# Mutating a minibinder against a DUF4843 protein

The target is a DUF4843 domain-containing protein from Bacteroidia. Its binding site lies toward the C-terminus and is built mostly of loops, with a few helical residues.

Target sequence: MKKNFYFFAASLFIAFCGACSQDDGEVYNLDGRVYFYEQKKQGNDYVAVTSKSYSFALQNSALMEDTLRIKVRLMGYVVDYDRTFSADIVSDGTTAVEGTHYKLLPGVLKAGTYESYLPVILYRTADTKDHTVSLNLRLSADAELPAGVDDRVDFSLEWGDILTKPDNWPYYFGVYNVNKYRFAIDVLGLYDWPQAGRETAGKEEGVYTISELQRFCTQLNDAYAQYRAQYGPIYNDDNAEVKTEIYFAPDK

Starting minibinder, 63 residues: GPTKDELVETFGALVDDVEEIPEEELVGLFLQWHYNKYDELLSVDDGRVVVRELKRREREKKQ

Computed backbone of the complex, before any changes:
């Protein structure tokens, strides 16, 4: 018989204590309320954030919508049935248009849980190629799970479709331009190459060897030949009087 | 911009076991590092000049 059976019971209690760790006077509210709970890593700590940015430009060109999920937490008792919550649009500071730039959906907190997400469908629109749009949200006081009191009820989204030069454009891709970057993202599914690494090192995420970077050039040029045959040329500069086609090589 | 001497010293300080790295790999590492740092595309030949000097200095240190 194992004498460590108490760890199993303690694990169950820890899950319950996680829900009880919300100490703002709402812990004992039987009605239940929701609040935004987004964090980002800052050094060795996690800090609360009240905003999030998204870029369609770093996604495949074929992606025309994506759903952001803004984390929320329950203040109050967990129950054995599903409950809903929602957000209102705060007009001050909002430039996004519902139905055009986004669709806001109600959130669902599943039975037996204390975390959920507010879903926002974002649309990729032509006007966001040269500016971002913003959406300011406040959790609704009128929902089945109403907004919490005085704290963490506001959240801001910003998104667009602006492609900017990465910090570490591969040397082997040659001269940077936005059309080459667009093509590289679409073909490779990669948008960042922070440093080149040694051939003898173990593989590290986001680190590429010189051989791998050269192989990407071959993949890109082969993919471009196929693309061109089917869809026509891509140029280095669409506005140039004399246009040259993209090619991935040093000094190209 | 930086001189060849400055490039050899700065890049050389970042790379261990310079003589063990094949020349063409070290040239690639240098050219990428240089482009990341200075936003300038050097020719491969310019990169070789820097890397050969770095390897020469490392051999002389061991004598």

All structures and binding effects here are computed, not measured.

The binder starts out docked through helix 2 and its flanking loops. Early in the helix, its Glu25 meets target Arg198 and Glu199, and its Leu29 rests against target Ala196 and Ile210. Binder Leu31, Gln32, Leu41 and Leu42 gather around target Tyr171, while binder Tyr35 and Asp39 reach target Lys165.

## Trial 1: T3S and E60A

With T3S and E60A applied, predicted binding improves. Binder position 3 lies in the N-terminal loop and position 60 in helix 3, and neither keeps a contact with the target before or after. One mutation removes a methyl group, and the other trades a charge for helix-friendly alanine. The contacts don't explain the gain, and neither mutation can be credited alone. Both are carried forward.

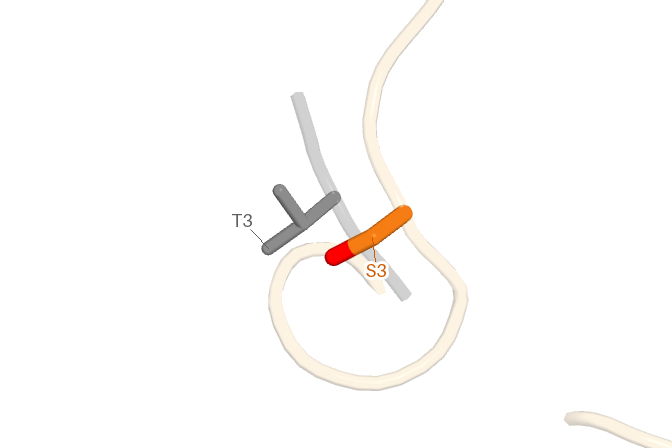
T3S, with the old side chain gray and the new one orange; target residues, blue in other close-ups, are too distant to appear. Each close-up shows one of several predicted models, with close polar atoms joined by dashes; the discussion ignores those that don't recur across predictions.

## Trial 2: E25D

After E25D, the binder is predicted to bind far more loosely. In helix 2, Glu25 lies against target Arg198 and Glu199, forming a salt bridge with the arginine and a hydrogen bond to the Glu199 backbone. With aspartate, the binder can no longer be placed reliably. The charge is unchanged but the side chain is one methylene shorter, which suggests that reach matters. Glu25 stays.

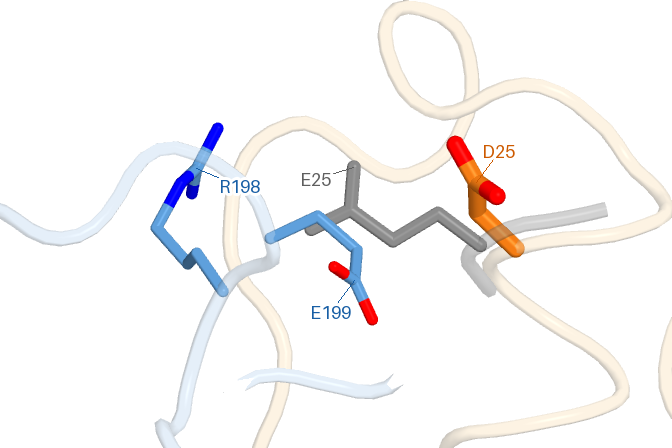
E25D beside target Arg198 and Glu199.

## Trial 3: D45E

The binder with D45E is expected to fall far short of the best design so far. Its Asp45, in helix 3, has no lasting contact with the target, yet lengthening it leaves the docking uncertain. Aspartate may support the binder's local structure, but the contacts offer no explanation. The mutation is dropped.

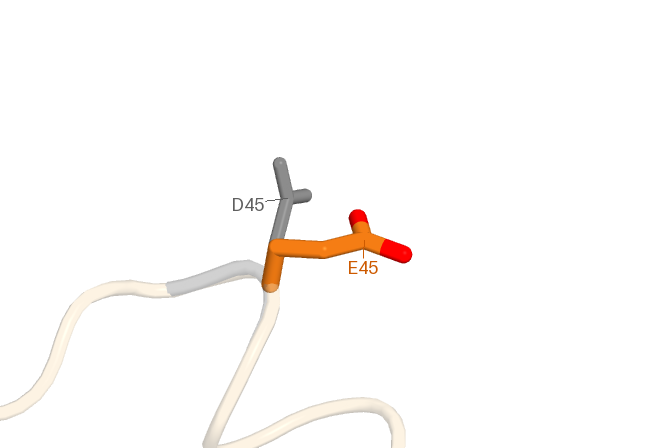
D45E superimposed on the earlier design's pose, with no target residue near enough to draw.

## Trial 4: G28I

For G28I, the computed verdict is strongly detrimental. Binder Gly28, in helix 2, only grazes target Tyr172 and Ile210, and the isoleucine variant has no dependable binding mode. Those hydrophobic neighbors might seem to invite a larger side chain, but the helix probably passes too close to fit a branched one. Glycine is retained.

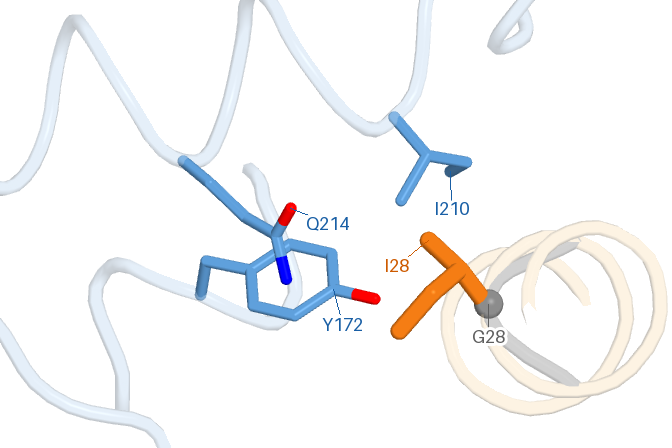
G28I laid onto the earlier pose, with target Tyr172, Ile210 and Gln214.

## Trial 5: I21V and P22G

With I21V and P22G in place, modelled binding is much worse. Both sit in the binder loop before helix 2. Val21 still leans on target Arg198, as isoleucine does, and position 22 holds no stable contact either way.

The differences appear elsewhere. Binder Glu25 loses its salt bridge to target Arg198, and binder Leu29 and Tyr35 come away from target Ala196 and Pro170, respectively. Binder Gln32 does gain a contact with target Gln195. Replacing rigid proline with glycine may loosen the loop and shift the helix, though the smaller valine could contribute. Neither is kept.

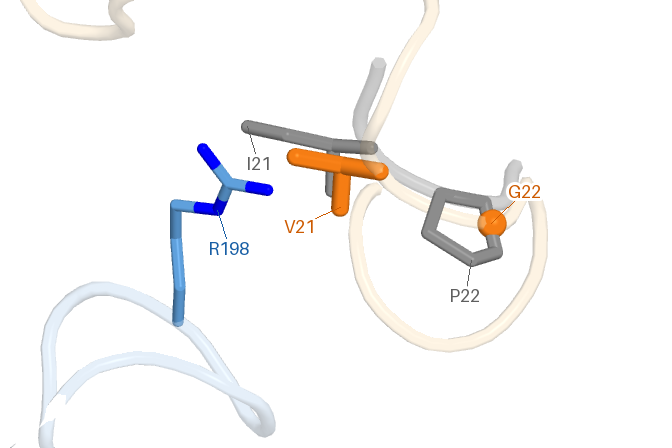
I21V and P22G with target Arg198.

## Trial 6: Q32N

With Q32N applied, predicted binding is enhanced. Gln32, midway along binder helix 2, hydrogen-bonds to the backbone of target Trp169 and Tyr171 and presses against Pro170 and Tyr171. The shorter asparagine keeps only the interactions with Tyr171.

Its neighbors adjust. Binder Asn36 gives up a hydrogen bond to target Asn168 for one to the Trp169 backbone, and binder Trp33 settles against target Gln195. Binder Glu25 also comes near the like charge of target Glu199. The shorter amide may let the helix seat well enough to outweigh that repulsion. Q32N joins T3S and E60A in the best design so far.

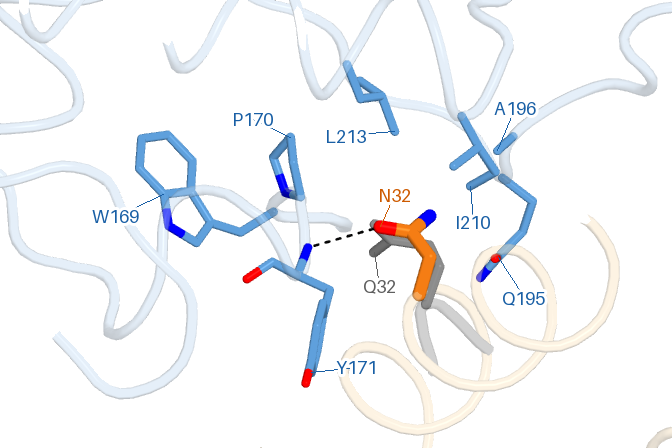
Q32N among target residues including Trp169, Pro170, Tyr171 and Gln195.

## Trial 7: E25Q and N32D

After E25Q and N32D, the binder is expected to hold far more weakly, and its position on the target becomes uncertain. Both helix 2 mutations preserve shape while changing charge. Gln25 cannot form the salt bridge to target Arg198, and Asp32 lacks the amide donor that asparagine can offer the target's Tyr171 backbone. Either change could be responsible, and both are discarded.

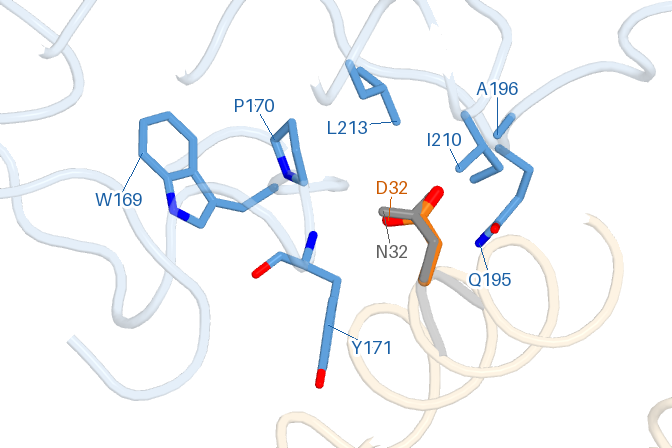
N32D overlaid on the earlier pose, with target residues including Trp169, Pro170 and Tyr171.

## Trial 8: N32L and L42Y

The binder with N32L and L42Y is predicted to underperform the best design so far by a wide margin, and no convincing complex emerges. Leucine at binder position 32 cannot replace asparagine's side-chain hydrogen bond to the target's Tyr171 backbone. Binder Leu42, in the loop after helix 2, bonds to Tyr171 through its own backbone. Tyrosine could do the same in principle, but its ring may disturb the loop. The effects can't be separated, and neither mutation is kept.

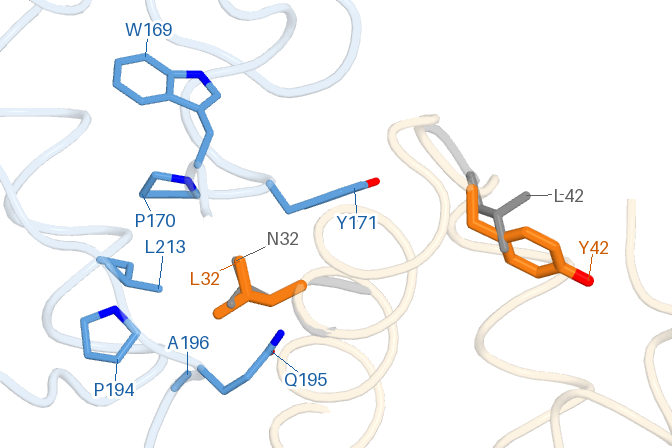
N32L and L42Y placed on the earlier pose, with target residues including Tyr171, Pro194 and Gln195.

## Trial 9: I21W and L42F

The prediction for I21W with L42F is a large loss. Beforehand, binder Ile21 touches target Arg198 and the binder's Leu42 backbone bonds to target Tyr171; afterward, there is no trustworthy placement to inspect. Both loops receive bulkier, aromatic side chains, and either may fit poorly. The pair is set aside.

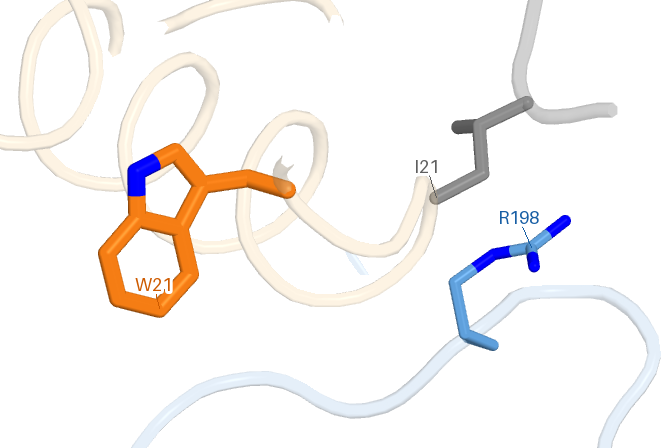
I21W superimposed on the earlier pose, beside target Arg198.

## Trial 10: L41A and S43A

With L41A and S43A in place, computed binding is far poorer and the docking is unresolved. In the binder loop after helix 2, Leu41 covers target Tyr171, Gly174 and Val175, while Ser43 just brushes Tyr171. Losing leucine's hydrophobic surface seems the likelier cause, but the serine hydroxyl could also help shape the loop. Both original residues stay.

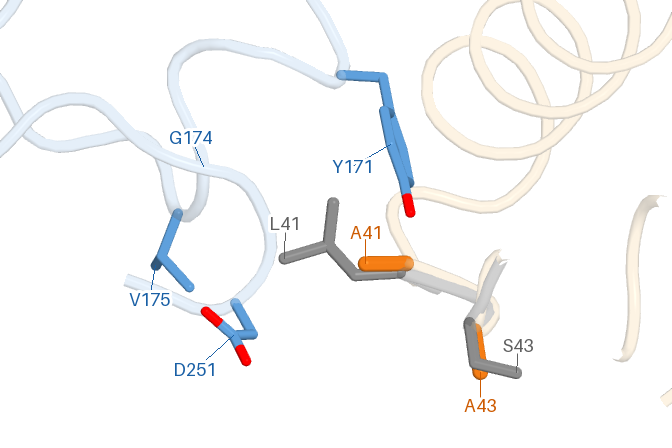
L41A and S43A laid onto the earlier pose, with target Tyr171, Gly174, Val175 and Asp251.

## Trial 11: G28I and L41Y

With G28I and L41Y applied, predicted binding is sharply reduced, and the binder finds no well-defined seat. Isoleucine again adds bulk where helix 2 passes target Tyr172 and Ile210, while tyrosine replaces the leucine lying over target Tyr171, Gly174 and Val175. G28I alone is very damaging in trial 4 and may suffice here, so we learn little about L41Y. Neither is adopted.

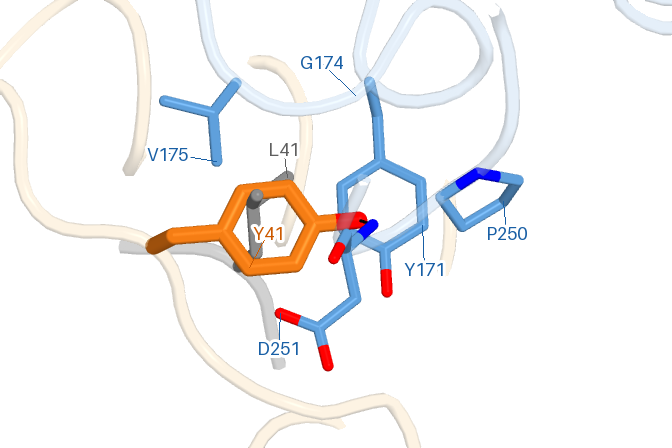
L41Y near target Tyr171, Gly174, Val175, Pro250 and Asp251.

## Trial 12: E25G

After E25G, the modelled binder holds much more loosely, with no reliable orientation. Glycine removes the side chain that engages target Arg198 and the Glu199 backbone, and it tends to destabilize helices. Any relief from repulsion by target Glu199 is apparently too small to compensate. Glutamate is retained.

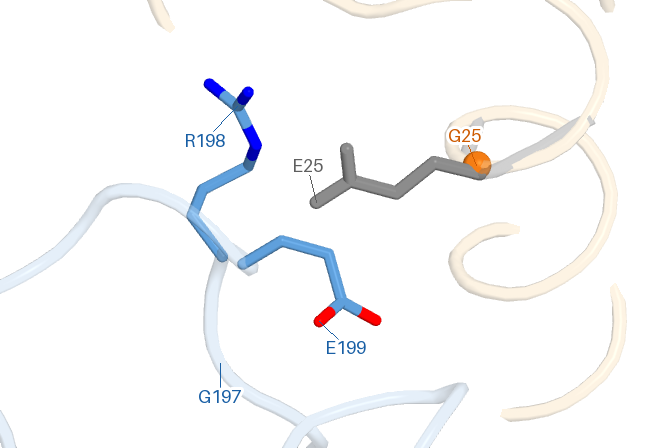
E25G overlaid on the earlier pose, with target Gly197, Arg198 and Glu199.

## Trial 13: L42K

The binder with L42K is predicted to trail the best design so far badly, and its bound arrangement is unclear. This trial isolates binder position 42, whose only persistent contact is the backbone hydrogen bond to target Tyr171. Lysine has the same backbone, so that contact alone doesn't explain the loss. Leucine's side chain may brace the loop against the rest of the binder, positioning the bond. Leu42 stays.

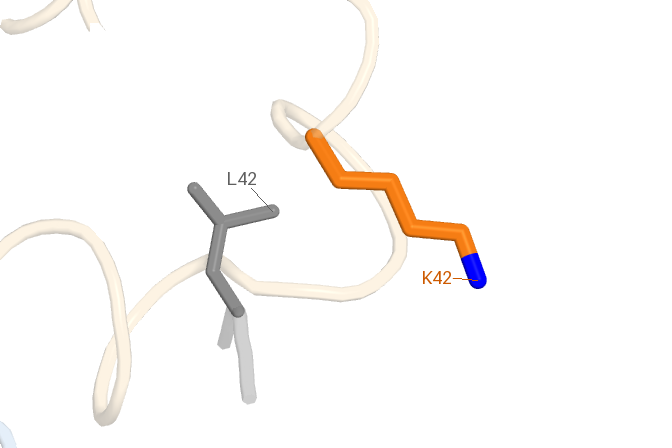
L42K placed on the earlier pose, with no target residue close enough to show.

## Trial 14: N36T and L42I

For N36T with L42I, the computed effect is severely detrimental, leaving no credible docking. Binder Asn36, in helix 2, lies against target Asn168 and bonds to the Trp169 backbone, which the shorter threonine may not reach. Isoleucine keeps binder position 42 hydrophobic, but branches nearer the backbone and could distort the loop beside target Tyr171. Either might account for the loss, and both are dropped.

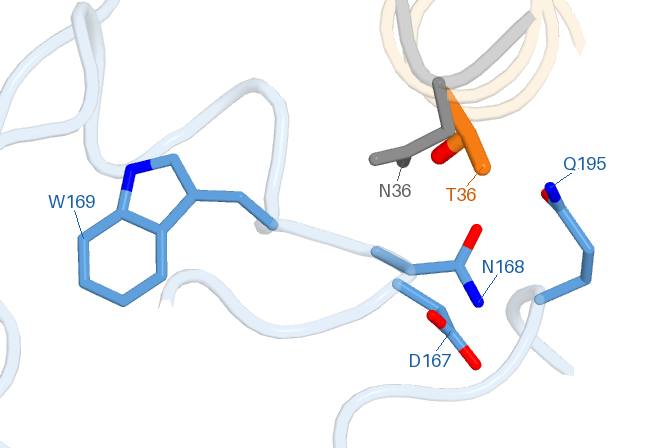
N36T superimposed on the earlier pose, with target Asp167, Asn168, Trp169 and Gln195.

## Trial 15: E25L and L41E

With E25L and L41E in place, the binder is expected to bind far worse, and it cannot be positioned with confidence. Its Leu25 can form neither the salt bridge to target Arg198 nor a side-chain hydrogen bond to Glu199. Its Glu41 would bring a charge onto the largely nonpolar patch of target Tyr171, Gly174 and Val175. Both look chemically mismatched, though their shares of the loss are unknown. Neither is carried forward.

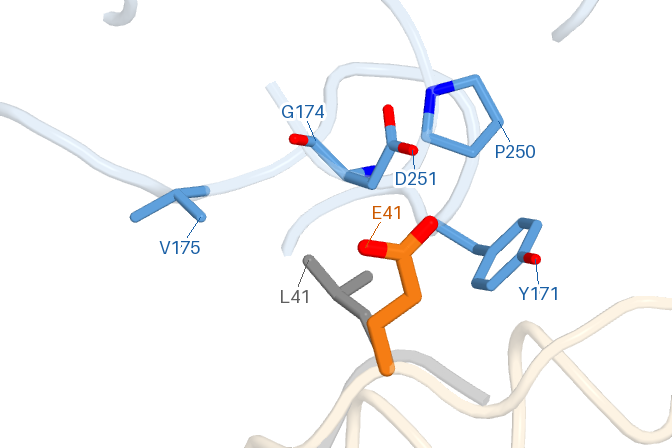
L41E laid onto the earlier pose, with target residues including Tyr171, Gly174, Val175 and Asp251.

## The final design

The overall best design carries T3S, Q32N and E60A. It is predicted to bind far better than the starting design, and its interface is modelled with confidence.

Final sequence: GPSKDELVETFGALVDDVEEIPEEELVGLFLNWHYNKYDELLSVDDGRVVVRELKRRERAKKQ

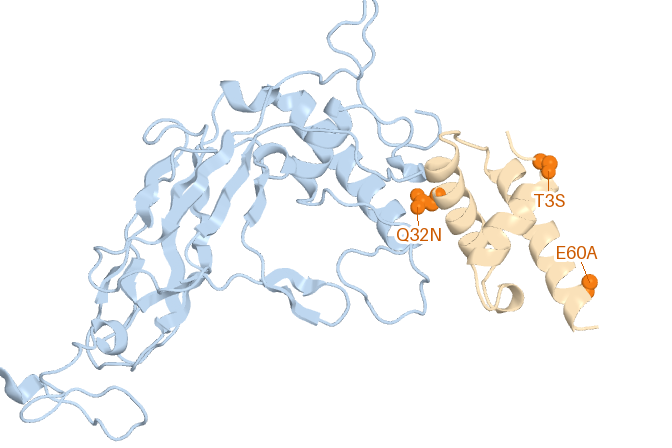
The final complex, with the target pale blue, the binder pale orange and the side chains changed by T3S, Q32N and E60A as orange spheres.

## What this target wants

The predictions favor a binder that surrounds target Tyr171 and hydrogen-bonds to the nearby backbone. On the binder, Leu31 and Leu41 supply hydrophobic contact, Leu42 supplies a backbone hydrogen bond, and the short amides of Asn32 and Asn36 meet the backbone of target Tyr171 and Trp169, respectively. At position 32, asparagine is preferred to glutamine.

Across the site, the predictions favor a long acidic side chain at binder position 25 to reach target Arg198, with binder Ile21 alongside. Binder Leu29 covers target Ala196 and Ile210, and binder Trp33 meets target Gln195. Binder Tyr35 lies over target Trp169 through Tyr171 while bonding to the backbone of Gly174 and Tyr176. These last three binder residues are never varied, so their value is inferred from structure alone.

On the binder, the predictions argue against shortening Glu25, adding branched bulk at Gly28, placing lysine at position 42 or lengthening Asp45, even though it has no steady target contact. Evidence against changing Ile21, Pro22, Asn36 or Leu41, or removing the amide at position 32, is less certain because it comes only from paired mutations.